# Minibinder design against Campylobacter CtsX

The target was the Campylobacter transformation system membrane protein CtsX, possibly a single domain of it.

Target sequence: MKIIYFKLLLCLSFMQAIDIENSTYDTALFYEKFILQPNYENALNLAKYFYQNKAYEEAIYWAIEANDFDLEQKEAWLIFINAKLKQGKYEHALKAKNEYEKLLGIDLE

Starting binder: EKTLDLLLKAMEQTNPDDDPEVKKIFDKIREYLKEYFKTSDEEEKREALEKIFKYFAKFIVIARKGKYKEFRKLFKLQ

Folding the sequences together gives this model.
């Protein structure tokens, strides 16, 4: 528990560094970009947008969809894990962390 | 408008009768299309457009669903 709490704090610091400015105008644009070019980056950007706006269910949805495009990239896994932590679903977050480590044979800690 | 034209053509060519999830999504898109064309308020048009694009993005996800269904089960861990 203490270690996962510490990693959460570090992730929040990095997420602030990659913030995109929130605007109602931007939401339709993010969806449109994904519609016109379905790929990892555009799905990830939807997930980042929703995570920034504390819409964690939608952030989780788009993190999963980004992983459908490229299962090995770290960023979508981190959004999923951090969104689950924000929802208080620590068991789901830990399981996702373990699944990613198993997938790549690395420790995200 | 170019994206909206593409969306309308895609819906015309897609038969949702065999997939209840797609039918629900198309029903939502049609609902917000009515709102989009009914209103002259730019903010309301923009909000309707956001919903239209949201549900069409979900349709695209469903079209890819068969290849990655196992991945979704893994992440939801129900």
């Amino acid at each position: 528990m203490k270690i996962i709490y510490f990693k959460l704090l570090l992730c929040l610091s990095f997420m602030q560094a990659i913030d995109i400015e929130n605007s109602t105008y931007d939401t339709a644009l993010f969806y449109e970009k994904f519609i016109l070019q379905p790929n990892y980056e555009n799905a990830l950007n939807l997930a980042k947008y929703f995570y920034q706006n504390k819409a964690y269910e939608e952030a989780i949805y788009w993190a999963i969809e980004a992983n459908d495009f490229d299962l090995e990239q770290k960023e979508a896994w981190l959004i999923f894990i951090n969104a689950k932590l924000k929802q208080g679903k620590y068991e789901h977050a830990l399981k996702a962390k373990n699944e990613y480590e198993k997938l790549l044979g690395i420790d995200l800690e | 408008e170019k994206t909206l034209d593409l969306l309308l053509k895609a819906m015309e060519q897609t038969n949702p009768d065999d997939d209840p999830e797609v039918k629900k999504i198309f029903d939502k898109i049609r609902e917000y299309l009515k709102e989009y064309f009914k209103t002259s308020d730019e903010e309301e048009k923009r909000e309707a457009l956001e919903k239209i694009f949201k549900y069409f993005a979900k349709f695209i996800v469903i079209a890819r669903k068969g290849k990655y269904k196992e991945f979704r089960k893994l992440f939801k861990l129900q």

All structures and binding effects described here were predicted by computation, and none was measured.

## Helix 3 against the target's Y31 and I35

The first candidate mutated the binder with N15D, R46Q, E50L and F75E, which together seemed to help predicted binding, and it became the current lead. On helix 3, E50 had touched only target T27, whereas L50 lay against T24, T27, A28 and Y31. Leucine plausibly suited this uncharged patch better than a carboxylate, though no mutation was tested alone. Q46 loosened the hold on target Y25, E75 grazed target I64, and D15 stayed out of contact.

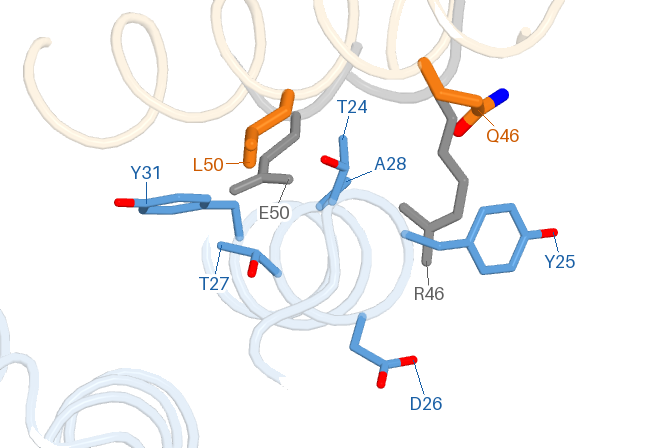
E50L and R46Q near target T24, Y25, T27, A28 and Y31, with old side chains gray, new ones orange and target residues blue. Each close-up shows one of several predicted models, with close polar atoms joined by dashes; a bond that most other predictions lack is treated as absent in the text.

The best guess from modelling was that F53L with K58T weakened binding, so the pair was dropped. F53 had rested on target A28, E32 and I35, and the smaller leucine traded E32 for Y31. T58, like the lysine, only brushed target Y61, making the lost aromatic ring the likelier cause.

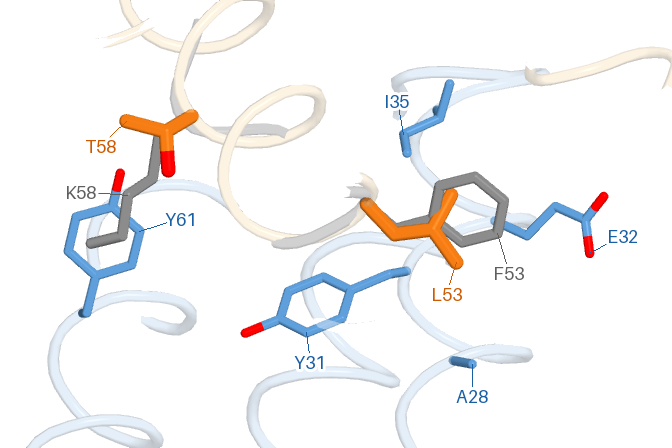
F53L and K58T beside target A28, Y31, E32, I35 and Y61.

Set against the current lead, the F56I and F71Y candidate was far inferior in predicted binding. I56 kept the contact with target I35 and added L12, while Y71 on helix 4 still met target L71. However, the binder shifted, and its T3 and F53 both lost target E32.

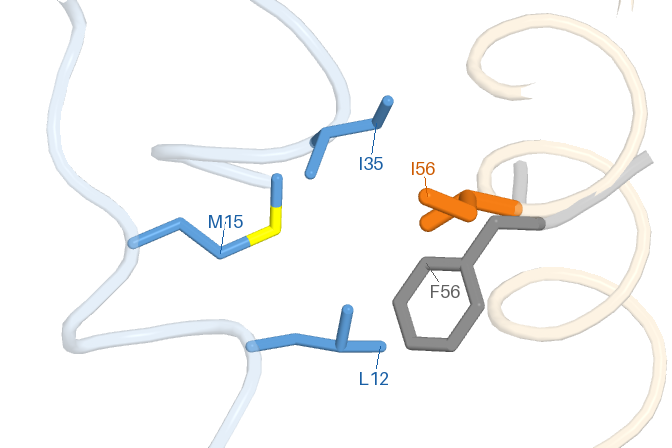
F56I near target L12, M15 and I35, with the old binder laid onto the new pose.

F56L with A57V seemed to hurt predicted binding badly, and no reliable pose emerged. In the current lead, A57 sat among target Y31, F34 and W62. Valine may have been too bulky for that aromatic cluster, although removing the F56 ring from target I35 could also have been responsible.

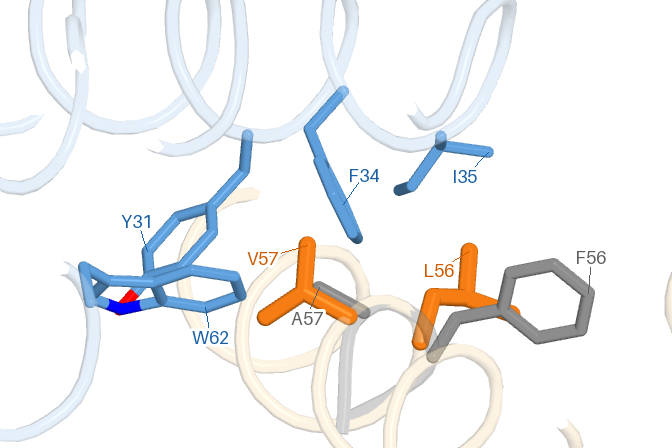
A57V and F56L laid onto the earlier design's pose, near target Y31, F34, I35 and W62.

## Helix 3 and the flanking helices

L6E, V61R and L77E were expected to weaken binding greatly, and this candidate also could not be placed with confidence. V61 had nestled against target F34, W62 and E65, L77 had lain on target W77, A96 and E99, and L6 had skimmed target I35 and L36. Putting charges at three nonpolar positions probably made them costly to bury.

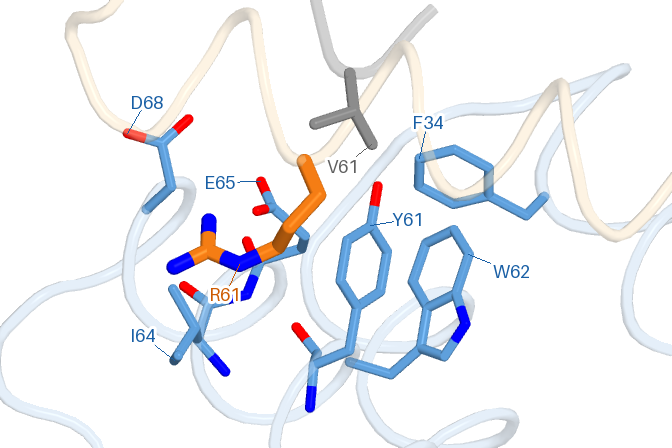
V61R laid onto the earlier design's pose, near target F34, W62 and E65.

Compared with the current lead, E1N with F71Y showed superior computed binding, and both were carried forward. N1 just reached target E32, and removing a negative charge near that glutamate may have eased repulsion. Y71 met target L71 as the phenylalanine had. Its presence here suggested that F56I had caused the earlier loss with F71Y.

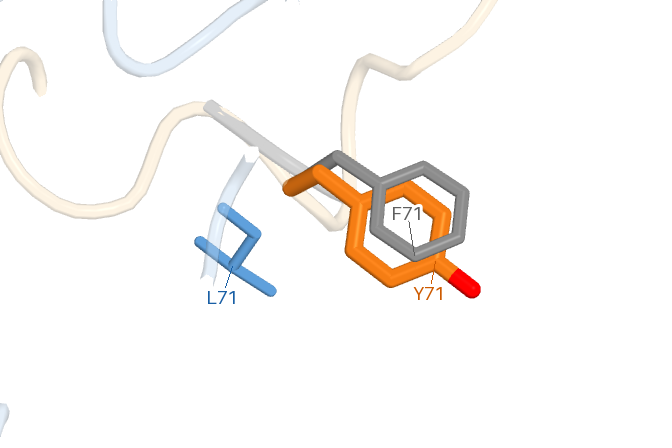
F71Y beside target L71.

T3R, E47S and E75L appeared to do great harm to modelled binding. R3, on helix 1, replaced a hydrogen bond to target E32 with a salt bridge, S47 still grazed target T24, and L75 lost target I64. The binder also moved, parting its A57 from target F34 and its Y71 from target L71. The new ion pair evidently did not compensate.

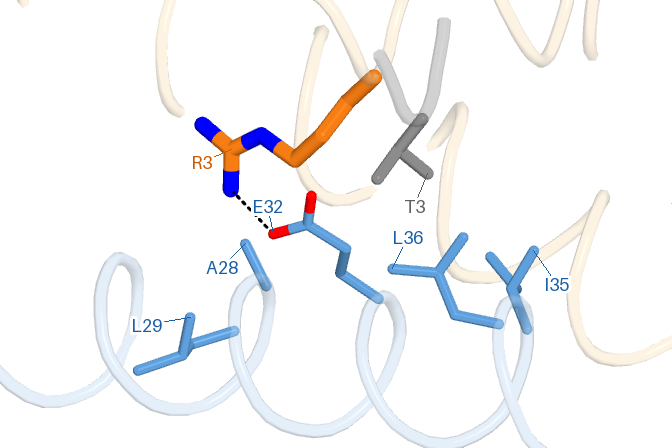
T3R near target A28, L29, E32, I35 and L36.

The prediction for Q46R, I60V and L77K was weaker binding. I60 had covered target F34, I35 and P38, and valine, one carbon shorter, missed I35. R46 gave up target Y25, K77 left the patch around target W77, and the pose shifted. Any of these losses could have contributed.

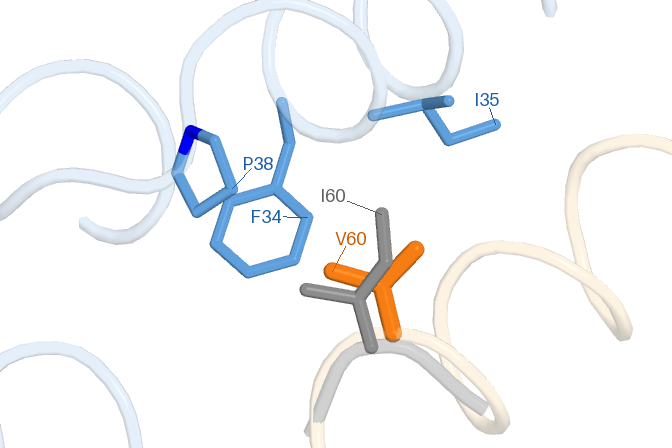
I60V against target F34, I35 and P38.

The E75D and L77R candidate was about indistinguishable from the current lead in computed binding and was not adopted. D75 only skimmed target I64 and F80, and R77 abandoned target W77, A96 and E99 for a faint touch on H92. These helix 4 contacts therefore looked dispensable, though a new salt bridge from binder K65 to target E65 may have offset their loss.

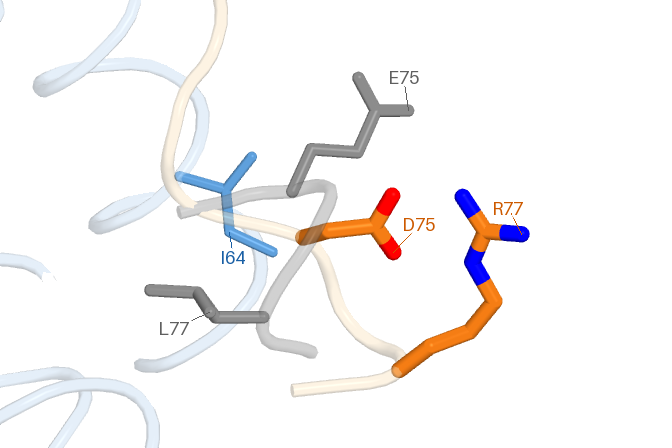
L77R and E75D with target I64, the old binder laid onto the new pose.

## The middle of helix 3

Q46I, F53T and I60V seemed to hurt predicted binding severely. I46 moved from target Y25 to I20 and T24, and V60 this time kept all three of isoleucine's partners. T53 touched only target Y31, leaving A28, E32 and I35. A small polar side chain probably could not fill the space of the phenyl ring.

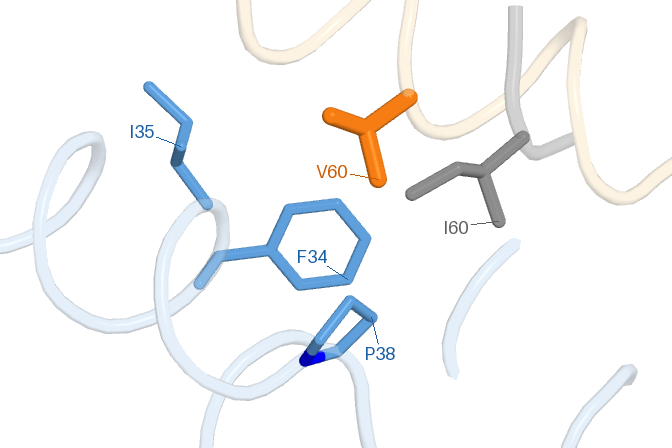
I60V beside target F34, I35 and P38.

Modelling suggested that A57P, R64K and Y71V weakened binding sharply, and it gave no trustworthy pose. Proline lacks the backbone hydrogen a helix needs, so it may have distorted helix 3 where it faced the target's aromatic cluster. The other mutations altered the side chains that had met target F69 and L71.

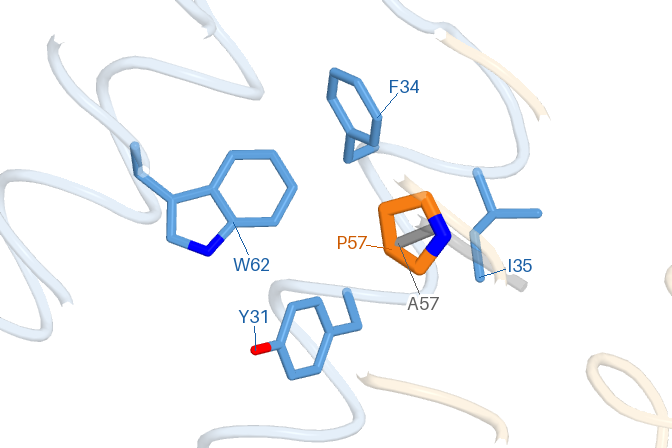
A57P near target Y31, F34, I35 and W62.

Against the current lead, L50Y, K54E and A57S gave far inferior modelled binding. Y50 kept target T27 and Y31 but lost T24 and A28. E54 still lay on target Y31, and S57 retained all of alanine's partners. The contacts explained little of so large a drop, though burying a serine hydroxyl among aromatic rings may have been costly.

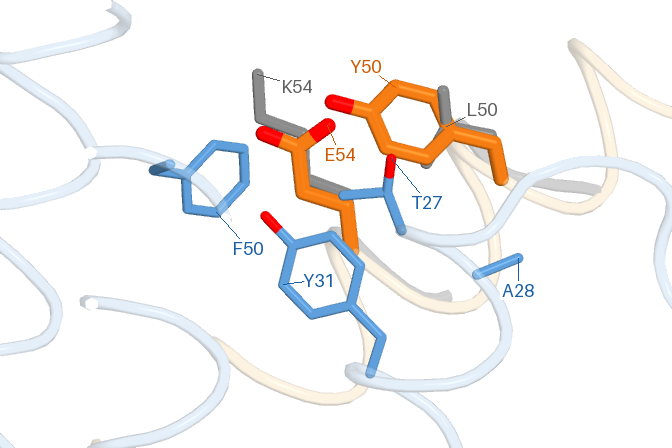
L50Y and K54E near target T27, A28 and Y31, with the old binder laid onto the new pose.

F56I with E75Q appeared very damaging to predicted binding. The binder took a different pose, in which I56 touched target M15 as well as I35 and Q75 lost target I64. Both F56I candidates had been displaced, hinting that the phenylalanine helped set the binder's orientation.

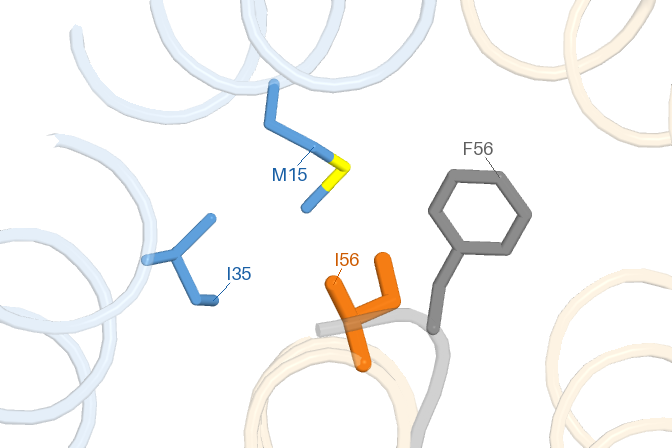
F56I near target M15 and I35, with the old binder laid onto the new pose.

## Helices 1 to 3 around the target's I35

L7I, D18K and K28E were predicted to strengthen binding, and this candidate became the current lead. I7 lightly touched target I35, which L7 had not steadily reached. Binder positions 18, in a loop, and 28, on helix 2, made no lasting contact before or after, so the contacts did not account for the gain.

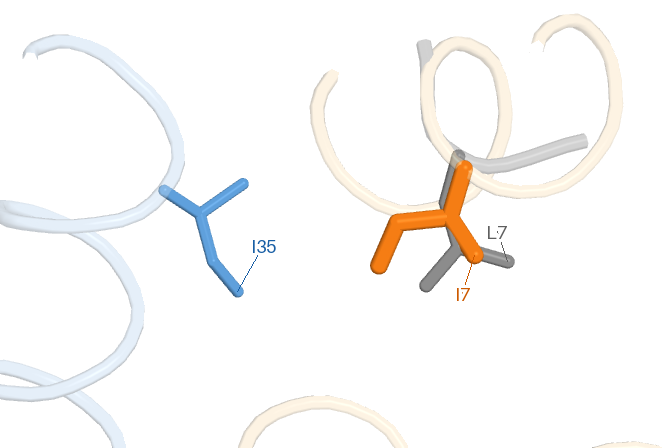
L7I beside target I35.

The I7L, L50I and F53M candidate fell far below the current lead in computed binding. L7 lost its slight touch on target I35, I50 exchanged target A28 and Y31 for T24, and M53 exchanged target A28 for Y31. Neither helix 3 replacement reached that alanine, suggesting that side-chain shape mattered as well as hydrophobicity.

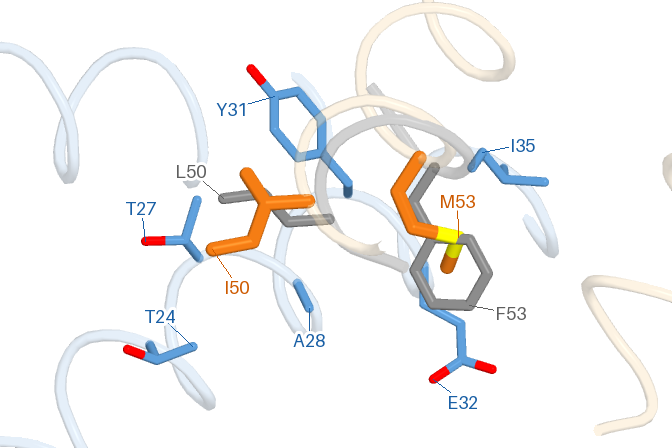
F53M and L50I against target T24, T27, A28, Y31, E32 and I35.

## The two ends of helix 3

Q46L with I60Y seemed to hurt predicted binding. L46 kept target Y25 and added T24, and binder R64 gained a salt bridge to target D68. But Y60 lost target I35, and neighbouring V61 lost target F34, so the large ring probably fitted less well than isoleucine.

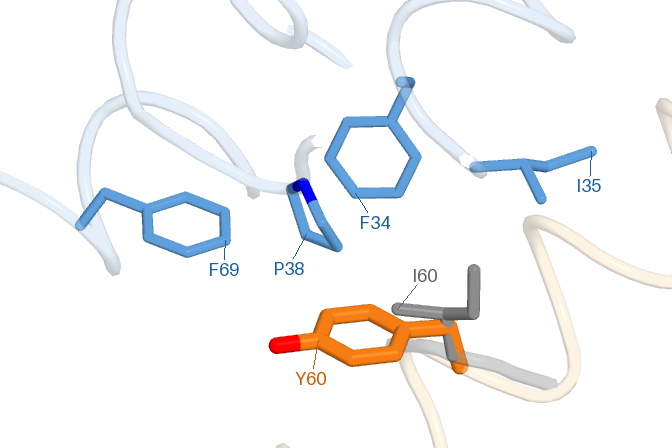
I60Y near target F34, I35, P38 and F69.

E47D, F53N, K54R and A57E were expected to weaken binding drastically, and no dependable pose was found. E47 had hydrogen-bonded to target T24, and K54 had lain on target Y31. The likelier problems were an amide replacing the F53 ring and a carboxylate facing target Y31, F34 and W62.

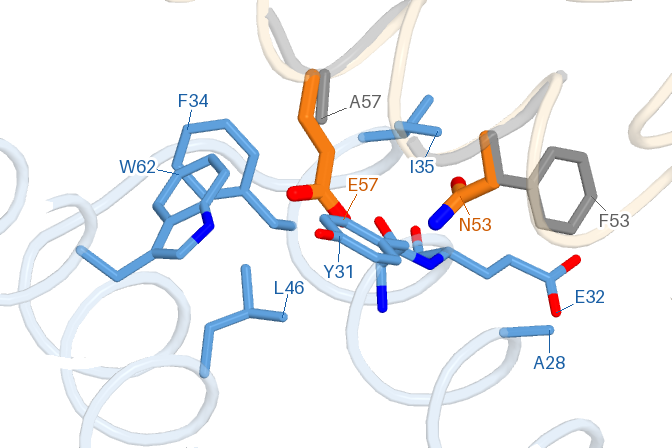
A57E and F53N laid onto the earlier design's pose, near target A28, Y31, F34, I35 and W62.

K54R, K58R, V61M and K65R roughly matched the current lead in predicted binding and were not kept. R54 stayed on target Y31, R58 settled onto target Y61, and M61 added target D68 and F69 to valine's partners. R65 lost the salt bridges to target E65 and D68, while binder R64 gained one to D68. Gains and losses may have cancelled.

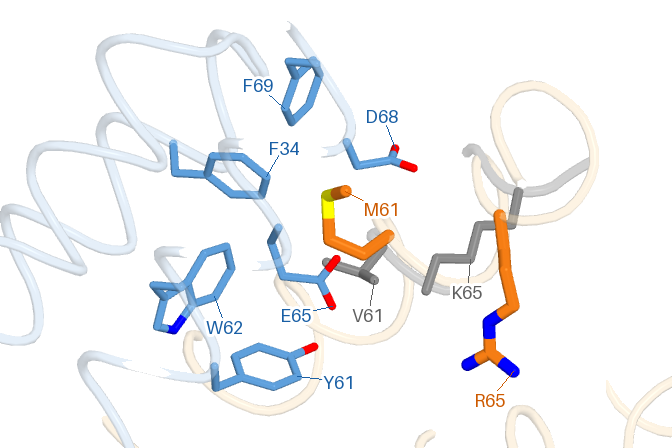
V61M and K65R near target F34, Y61, W62, E65, D68 and F69.

## The interface as a whole

The best design carried E1N, L7I, N15D, D18K, K28E, R46Q, E50L, F71Y and F75E. Its predicted binding was far better than the starting binder's, and its interface was modelled with confidence.

Final binder: NKTLDLILKAMEQTDPDKDPEVKKIFDEIREYLKEYFKTSDEEEKQEALLKIFKYFAKFIVIARKGKYKEYRKLEKLQ

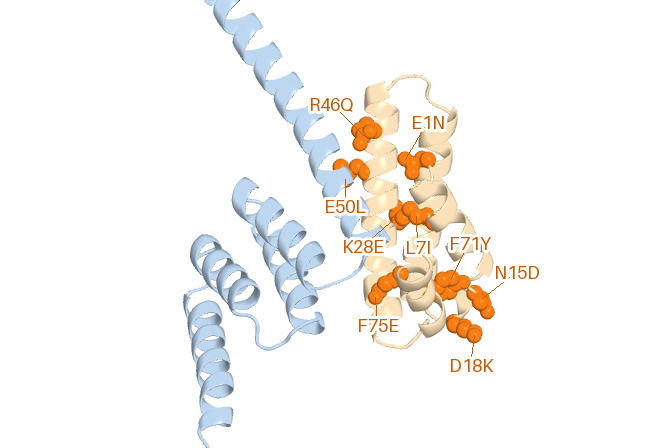
The final complex, with the target pale blue, the binder pale orange and side chains that differ from the start as orange spheres.

The predictions favored a closely fitted, mostly nonpolar face on binder helix 3, although mutations always came in groups and single preferences remained inferences. That face had leucine at 50 over target T27, A28 and Y31, phenylalanines at 53 and 56 against target I35, and a small alanine at 57 among target Y31, F34 and W62. Isoleucine at 60 covered target F34, I35 and P38, and position 61 took valine or, apparently, methionine.

Polar contacts lined the edges: binder T3 with target E32, binder E47 with target T24, and binder K65 with target E65 and D68. Binder Y71 was acceptable, and positions 75 and 77 tolerated some change.

The predictions argued against replacing either central phenylalanine, putting anything larger or more polar at 57, resizing 50 or 60, or placing charge against the target's aromatic cluster. They did not reward an extra salt bridge when it came with poorer packing in this core.